# Mutating a minibinder against ribosomal protein bL9

The target was the bacterial large ribosomal subunit protein bL9.

Target sequence: MKVILLENLRRIGSIGEIIDVKRGFARNFLISNKKALYASKENIAEVEKIKSELSKKDTEKKKEAQKISEQINNKEYEIKKLSTENKELYGSVKPTEISKLILENDKLDIKPSMIQPITEIKSIGKFKVKIILHSEVDSEITINVVTADTIQ

Starting binder sequence: GYFYYLSEEMVRLFKRLYYALKREYGALDQTEILYIAYEIVSRIGEERGEEEAAEEFLERFAEWFEEFERQQ

This is the structural model for those sequences.
């Protein structure tokens, strides 16, 4: 199925690019989330007409993302969790918890959907977490999970 | 309904796919994960003559994934 992109999508394509993707992916995720349009002659003409405006908006979002990246990249955040004798957690550290840590520490509203643990965080230790701020801007933080000896 | 509930084995399989993609490709947003899953699983389905089964698997994965992401 051919679609024309309305935004820059990492690994997939750029604004105004016509790409051929699986129909289920196109209909259920790209078009439904307004990230692309079906590549009709009419839609191609419309996107070409507004391409410069779409690109300018993306550049502004990228600059905002770069400012956030400068604040948080390579930072370490500590979280205290109850653990077993084997240093395992009773659950996992979720993106929502990390979002709260960043908000409390840096006053930045980083949505959980932007927070990408490389592996599920289910033990004591240090874990790298990627923050996807924009299609062209990533940050990396460290989550240091330490044992909570007492509940406060 | 019966189709609202995934087995524990299916959930385990979907989690394996999710974390395998993140391990192989690094930081991936929701759209990238779905794109890569569709490309890989559809290719396997085509190679095995199982395109319809691959599409059904992808639709169930996508439904599970939206709920999984909501719970994160």
């Amino acid at each position: 199925m051919k679609v024309i992109l309305l935004e820059n999508l990492r690994r997939i394509g750029s604004i105004g690019e016509i790409i051929d993707v699986k129909r289920g992916f196109a209909r259920n995720f790209l078009i439904s989330n307004k990230k692309a349009l079906y590549a009709s002659k009419e839609n191609i003409a419309e996107v070409e007409k507004i391409k410069s405006e779409l690109s300018k908006k993306d550049t502004e979002k990228k600059k905002e993302a770069q400012k956030i990246s400068e604040q948080i990249n390579n930072k370490e955040y500590e979280i205290k969790k109850l653990s077993t004798e084997n240093k395992e957690l009773y659950g996992s550290v979720k993106p929502t918890e990390i979002s709260k840590l960043i908000l409390e520490n840096d006053k930045l509203d980083i949505k959980p959907s932007m927070i990408q643990p490389i592996t599920e965080i289910k033990s004591i230790g240090k874990f790298k977490v990627k923050i996807i701020l924009h299609s062209e801007v990533d940050s990396e933080i460290t989550i240091n999970v330490v044992t909570a000896d007492t509940i406060q | 309904g019966y189709f609202y509930y995934l087995s524990e084995e299916m959930v385990r399989l979907f989690k394996r796919l999710y974390y395998a993609l993140k391990r192989e490709y690094g930081a991936l947003d929701q759209t990238e994960i779905l794109y890569i899953a569709y490309e890989i699983v559809s290719r396997i389905g085509e190679e095995r003559g199982e395109e319809e089964a691959a599409e059904e698997f992808l639709e169930r994965f996508a439904e599970w994934f939206e709920e999984f992401e909501r719970q994160q």

All structures and changes in binding described here were predicted by computation, and none was checked by measurement.

## 1. Glutamate 55 to arginine

The first design changed glutamate 55 to arginine in the binder's third helix, where Glu55 had no steady hold on the target. The modelled interaction got much weaker, and the starting design remained the incumbent, the best so far. Arg55 lay against target Thr96, but the binder sat in a different pose. Reversing the charge may have disfavored the original arrangement.

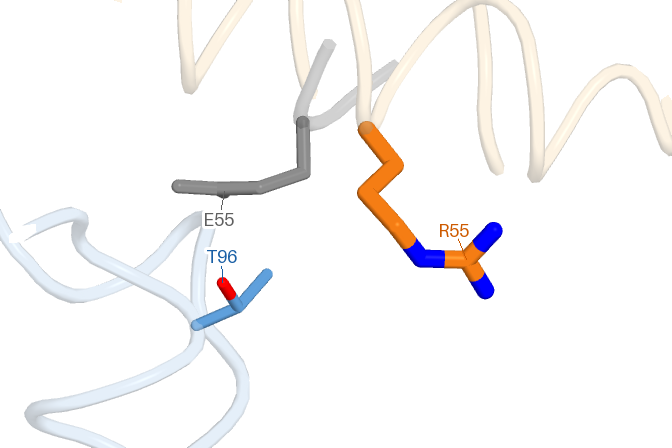
Glutamate 55 to arginine near target Thr96, with the old binder laid onto the new pose; the old side chain is gray, the new one orange and target residues blue. These views use one predicted model apiece and draw its polar contacts as dashes; some don't hold up in repeat predictions, and the text doesn't count them.

## 2. Tyrosine 35 to arginine

Binder Tyr35, in the second helix, rested on target Ile12, Val21 and Phe25. Mutating it to arginine gave a far poorer predicted binder, which could not be placed reliably on the target. A flexible, charged chain was probably a poor substitute for an aromatic ring on this hydrophobic patch.

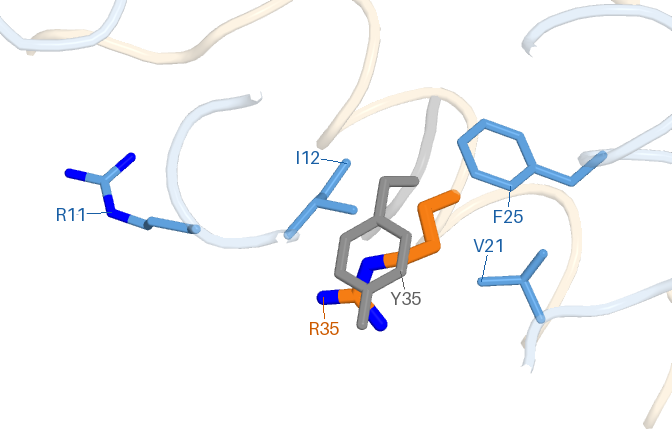
Tyrosine 35 to arginine, with target Arg11, Ile12, Val21 and Phe25.

## 3. Glutamine 30 to methionine

Also in the binder's second helix, Gln30 had no lasting target contact before its mutation to methionine. The design ranked higher and became the incumbent. Met30 packed against target Phe29, and binder Thr31 shifted from target Phe25 to Phe29. Methionine's pliable, nonpolar chain likely suited the ring well enough to outweigh packing lost by binder Lys22 on target Gln116 and binder Ala27 on target Ile132.

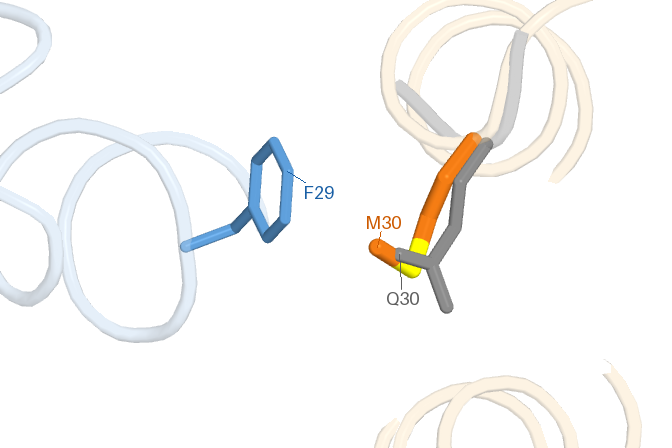
Glutamine 30 to methionine, with target Phe29.

## 4. Tyrosine 35 to aspartate

Binder Tyr35, still covering target Ile12, Val21 and Phe25, next became aspartate. The design ranked far below the incumbent, and again no trustworthy pose emerged. Since both charges had fared badly, the likely cause was the loss of the ring's broad nonpolar surface.

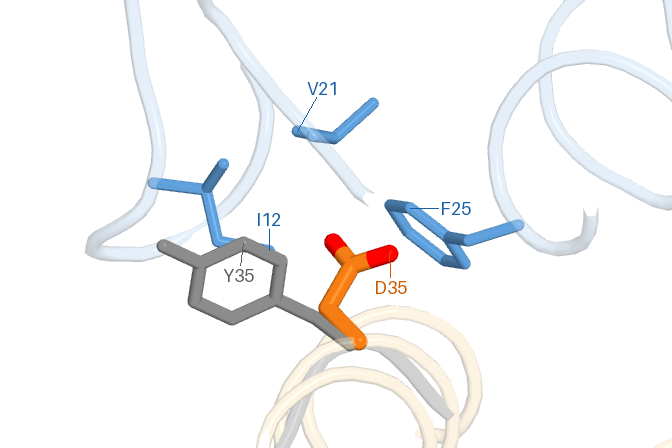
Tyrosine 35 to aspartate, laid onto the earlier pose, with target Ile12, Val21 and Phe25.

## 5. Lysine 22 to arginine and glutamine 71 to leucine

Binder Lys22, in the first helix, hydrogen-bonded to target Gln116 and the backbone of Pro117, while binder Gln71, near the C-terminus, grazed target Thr96. Changing them to arginine and leucine, respectively, was expected to hurt binding, and the pair was dropped. Arg22 kept the backbone bond but merely leaned on Gln116, and Leu71 had no steady partner. The lost hydrogen bond may have mattered, although the mutations' effects could not be separated.

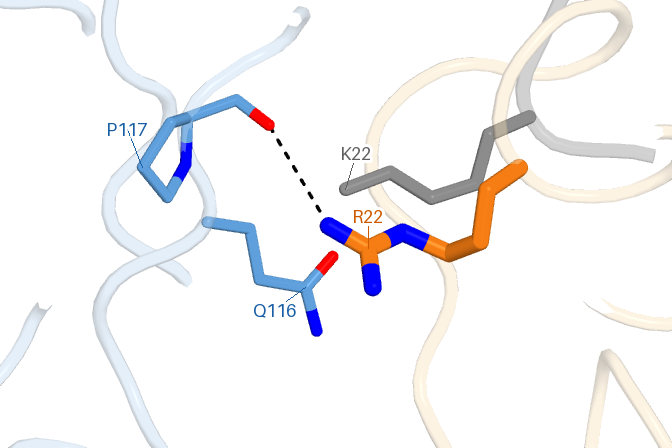
Lysine 22 to arginine, with target Gln116 and Pro117.

## 6. Glutamate 39 to aspartate

Glu39, in the binder's second helix, lay against the target's Lys22. With aspartate in its place, the modelled interaction got weaker and the incumbent stood. Asp39 kept the charge but scarcely reached the lysine, suggesting that glutamate's extra methylene provided useful length.

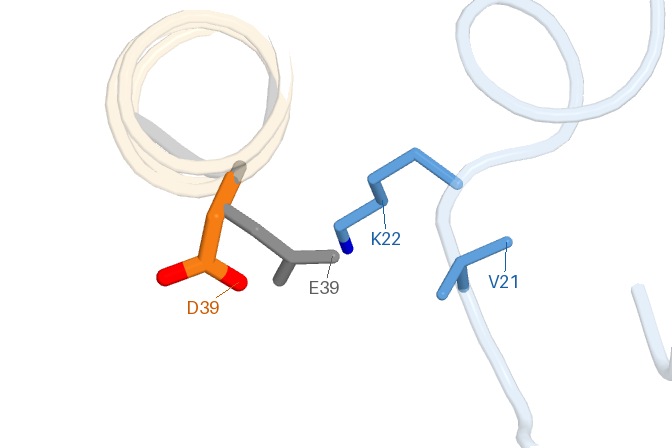
Glutamate 39 to aspartate, with target Val21 and Lys22.

## 7. Leucine 13 to lysine and phenylalanine 65 to leucine

This design combined leucine 13 to lysine in the binder's first helix with phenylalanine 65 to leucine in its third. Neither original residue touched the target consistently. The result was a better predicted binder, and both mutations were carried forward. Neither new residue engaged the target, and binder Lys22 lost its bond to the backbone of target Pro117. The contacts did not explain the gain, and neither mutation could be credited alone.

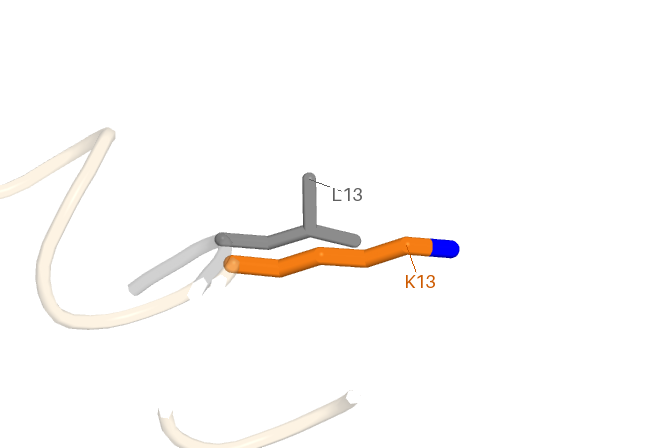
Leucine 13 to lysine, with no target residue close enough to draw.

## 8. Alanine 62 to valine

In the incumbent, Ala62 of the binder's third helix had no persistent target contact. Its mutation to valine strengthened the modelled interaction and was kept. Val62 brushed target Asn28 and Phe29, and binder Tyr38 gained a hydrogen bond to Asn28. The somewhat larger side chain may have filled space at the interface edge and helped settle the tyrosine.

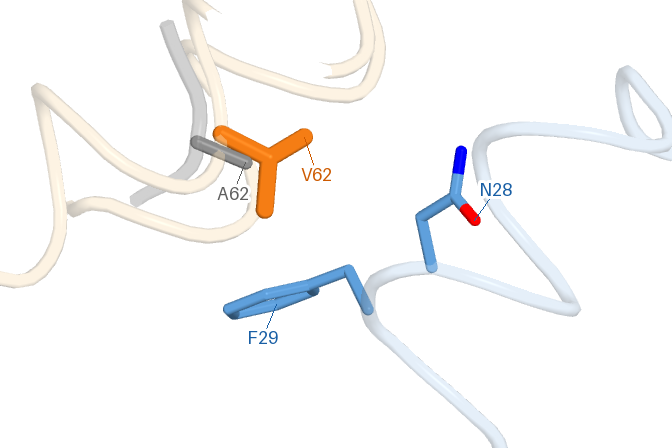
Alanine 62 to valine, with target Asn28 and Phe29.

## 9. Glutamine 71 to arginine

Binder Gln71, by now without a regular target partner, was changed to arginine. The design ranked about level with the incumbent and was not adopted. Arg71 found no partner either, so its charge probably had little to act on.

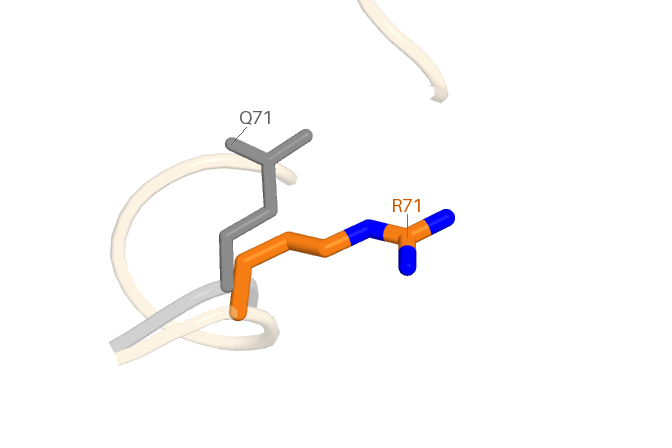
Glutamine 71 to arginine, with no target residue close enough to draw.

## 10. Lysine 22 to valine

Binder Lys22 still hydrogen-bonded to target Gln116 when it was mutated to valine. This design ranked lower and was set aside. Val22 packed on Gln116, and the backbone of binder Leu28 picked up a hydrogen bond to that residue. These contacts apparently did not replace lysine's bond, which the arginine variant had also lacked.

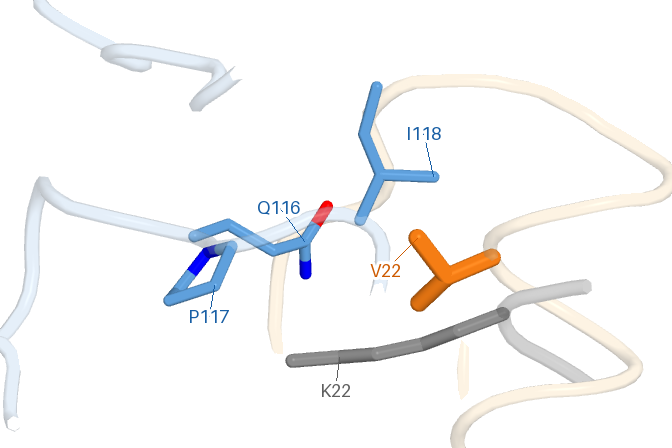
Lysine 22 to valine, with target Gln116, Pro117 and Ile118.

## 11. Threonine 31 to glutamate

Thr31, in the binder's second helix, sat against target Leu9 and Phe29. Mutation to glutamate left predicted binding essentially unchanged, so threonine stayed. Glu31 kept the Phe29 contact and formed a salt bridge with target Lys35, while binder Asp29 came to rest on target Arg10. However, Glu31 left Leu9 and approached the like charge of target Glu7, so gains and costs plausibly cancelled.

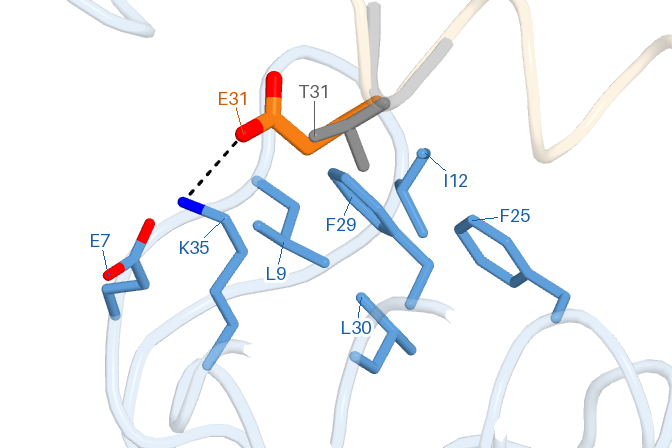
Threonine 31 to glutamate, with target residues including Glu7, Leu9, Phe29 and Lys35.

## 12. Valine 62 to proline

Binder Val62, lightly touching target Asn28 and Phe29, became proline. The modelled interaction weakened sharply, and valine was retained. Pro62 made no steady contact. Binder Met30 lost target Phe29 and binder Tyr38 lost its bond to target Asn28, although binder Glu32 gained packing on target Arg11. Proline cannot donate a backbone hydrogen bond and probably distorted the third helix, disturbing its neighbors.

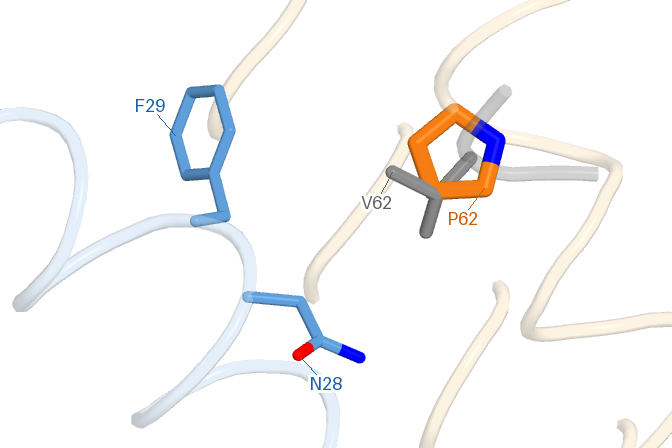
Valine 62 to proline, with target Asn28 and Phe29.

## 13. Glutamate 69 to alanine

Late in the binder's third helix, Glu69 only skimmed target Gln116. Trimming it to alanine was expected neither to help nor to hurt appreciably, and the incumbent stayed. Ala69 lost the contact, while binder Lys22 regained its bond to the backbone of target Pro117. The glutamate seemed to contribute little.

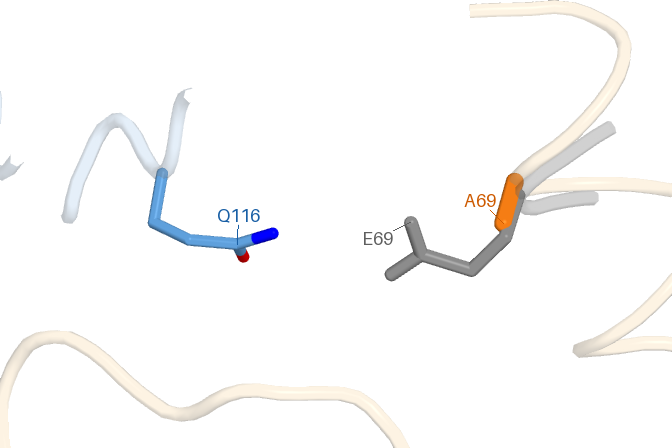
Glutamate 69 to alanine, with target Gln116.

## 14. Glutamate 32 to phenylalanine and glutamate 46 to arginine

In the binder's second helix, Glu32 packed on target Arg10 and formed salt bridges with Arg10 and Arg11, whereas Glu46 had no stable contact. They became phenylalanine and arginine, respectively. The pair made a poorer predicted binder and was discarded.

Phe32 lay on target Arg11 and Ile12 without the salt bridges, and Arg46 brought positive charge near target Lys22. Binder Ala27 lost its backbone bonds to the arginines, and binder Ser42 left target Lys22. New contacts from binder Tyr25's backbone to target Arg11 and binder Glu66 to target Phe29 apparently did not compensate. Either mutation could have spoiled the charge match.

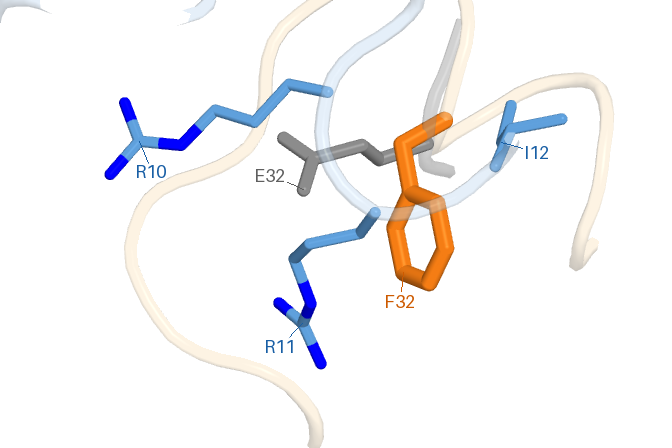
Glutamate 32 to phenylalanine, with target Arg10, Arg11 and Ile12.

## 15. Alanine 27 to valine and glutamate 32 to histidine

Ala27, in the loop between the binder's first and second helices, touched target Lys130 and hydrogen-bonded through its backbone to target Arg10 and Arg11. It was mutated to valine, while binder Glu32, salt-bridged to those arginines, became histidine. The design ranked much lower and was not kept. Val27 had no steady contact. His32 bonded to the backbone of Arg10 and packed on Arg10 and Ile12, but formed no salt bridge. A crowded loop, the missing charge or both may have been responsible.

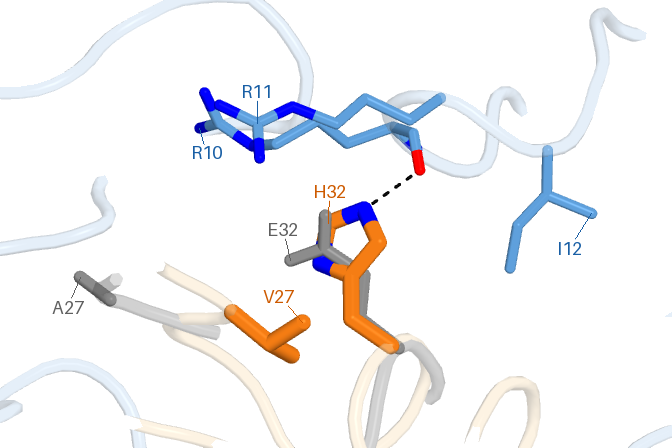
Alanine 27 to valine and glutamate 32 to histidine, with target Arg10, Arg11 and Ile12 and the old binder laid onto the new pose.

## 16. Glutamate 32 to glutamine

Changing binder Glu32 to glutamine on its own removed the charge facing target Arg10 and Arg11 while preserving shape. The modelled interaction got weaker, so glutamate remained. Gln32 packed on Arg10 and bonded to its backbone, but the salt bridges vanished, as did binder Ala27's backbone bonds. The negative charge likely also held the arginines in position for the binder's loop.

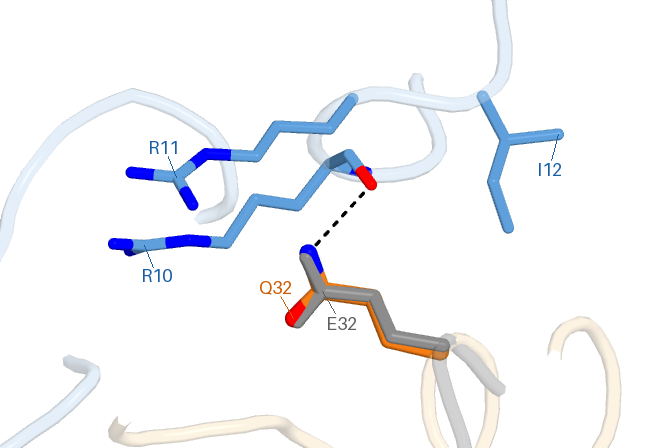
Glutamate 32 to glutamine, with target Arg10, Arg11 and Ile12.

## 17. Alanine 27 to lysine

Binder Ala27, touching target Lys130 and bonded through its backbone to target Arg10 and Arg11, was mutated alone to lysine. This was expected to hurt binding greatly, and the incumbent stood. Lys27 kept the Arg11 bond and Lys130 contact and formed a salt bridge with target Asp138, but lost the Arg10 bond. Together with the valine design, this suggested that the loop fitted best with a small residue; added charge among basic target residues may have compounded the cost.

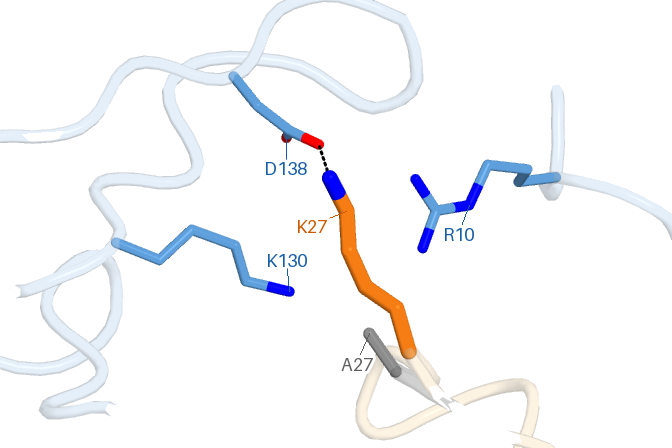
Alanine 27 to lysine, with target Arg10, Lys130 and Asp138 and the old binder laid onto the new pose.

## What bL9 wanted from a binder

The best overall was design 8, carrying glutamine 30 to methionine, leucine 13 to lysine, phenylalanine 65 to leucine and alanine 62 to valine. It was a far better predicted binder than the start, with a confidently modelled interface.

Final binder sequence: GYFYYLSEEMVRKFKRLYYALKREYGALDMTEILYIAYEIVSRIGEERGEEEAAEEFLERFVEWLEEFERQQ

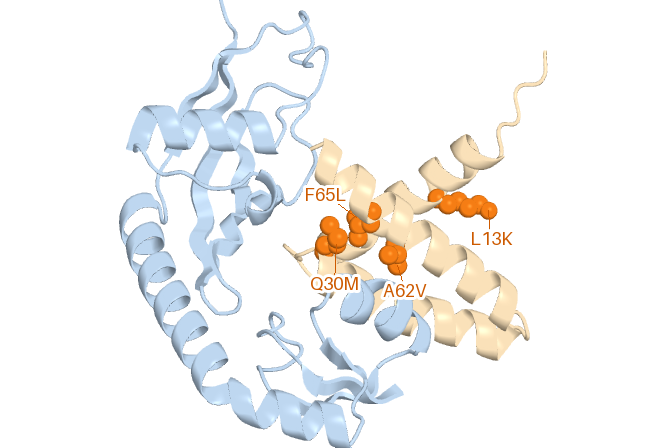
The final complex, with the target pale blue, the binder pale orange and side chains that differ from the start as orange spheres.

The predictions favored nonpolar cover for the target's hydrophobic surface, supplied mainly by the binder's second helix. Aromatic Tyr35 covered target Ile12, Val21 and Phe25, and Met30 met target Phe29, with support from binder Leu34 and Tyr38, which were never varied. Nearby, the binder's third helix did best with valine at 62.

Around that core, the predictions favored a negative charge at binder position 32 for target Arg10 and Arg11, a small residue at 27, glutamate's reach at 39 for target Lys22, and lysine at 22 to hydrogen-bond with target Gln116. Binder positions 31, 69 and 71 each tolerated a substitution without gain.

The predictions argued against a charge at binder position 35, bulk at 27, a neutral residue at 32, proline at 62 and arginine at 55, where the final design's glutamate hydrogen-bonded to target Asn28. New salt bridges brought no predicted advantage when they came at the expense of existing contacts.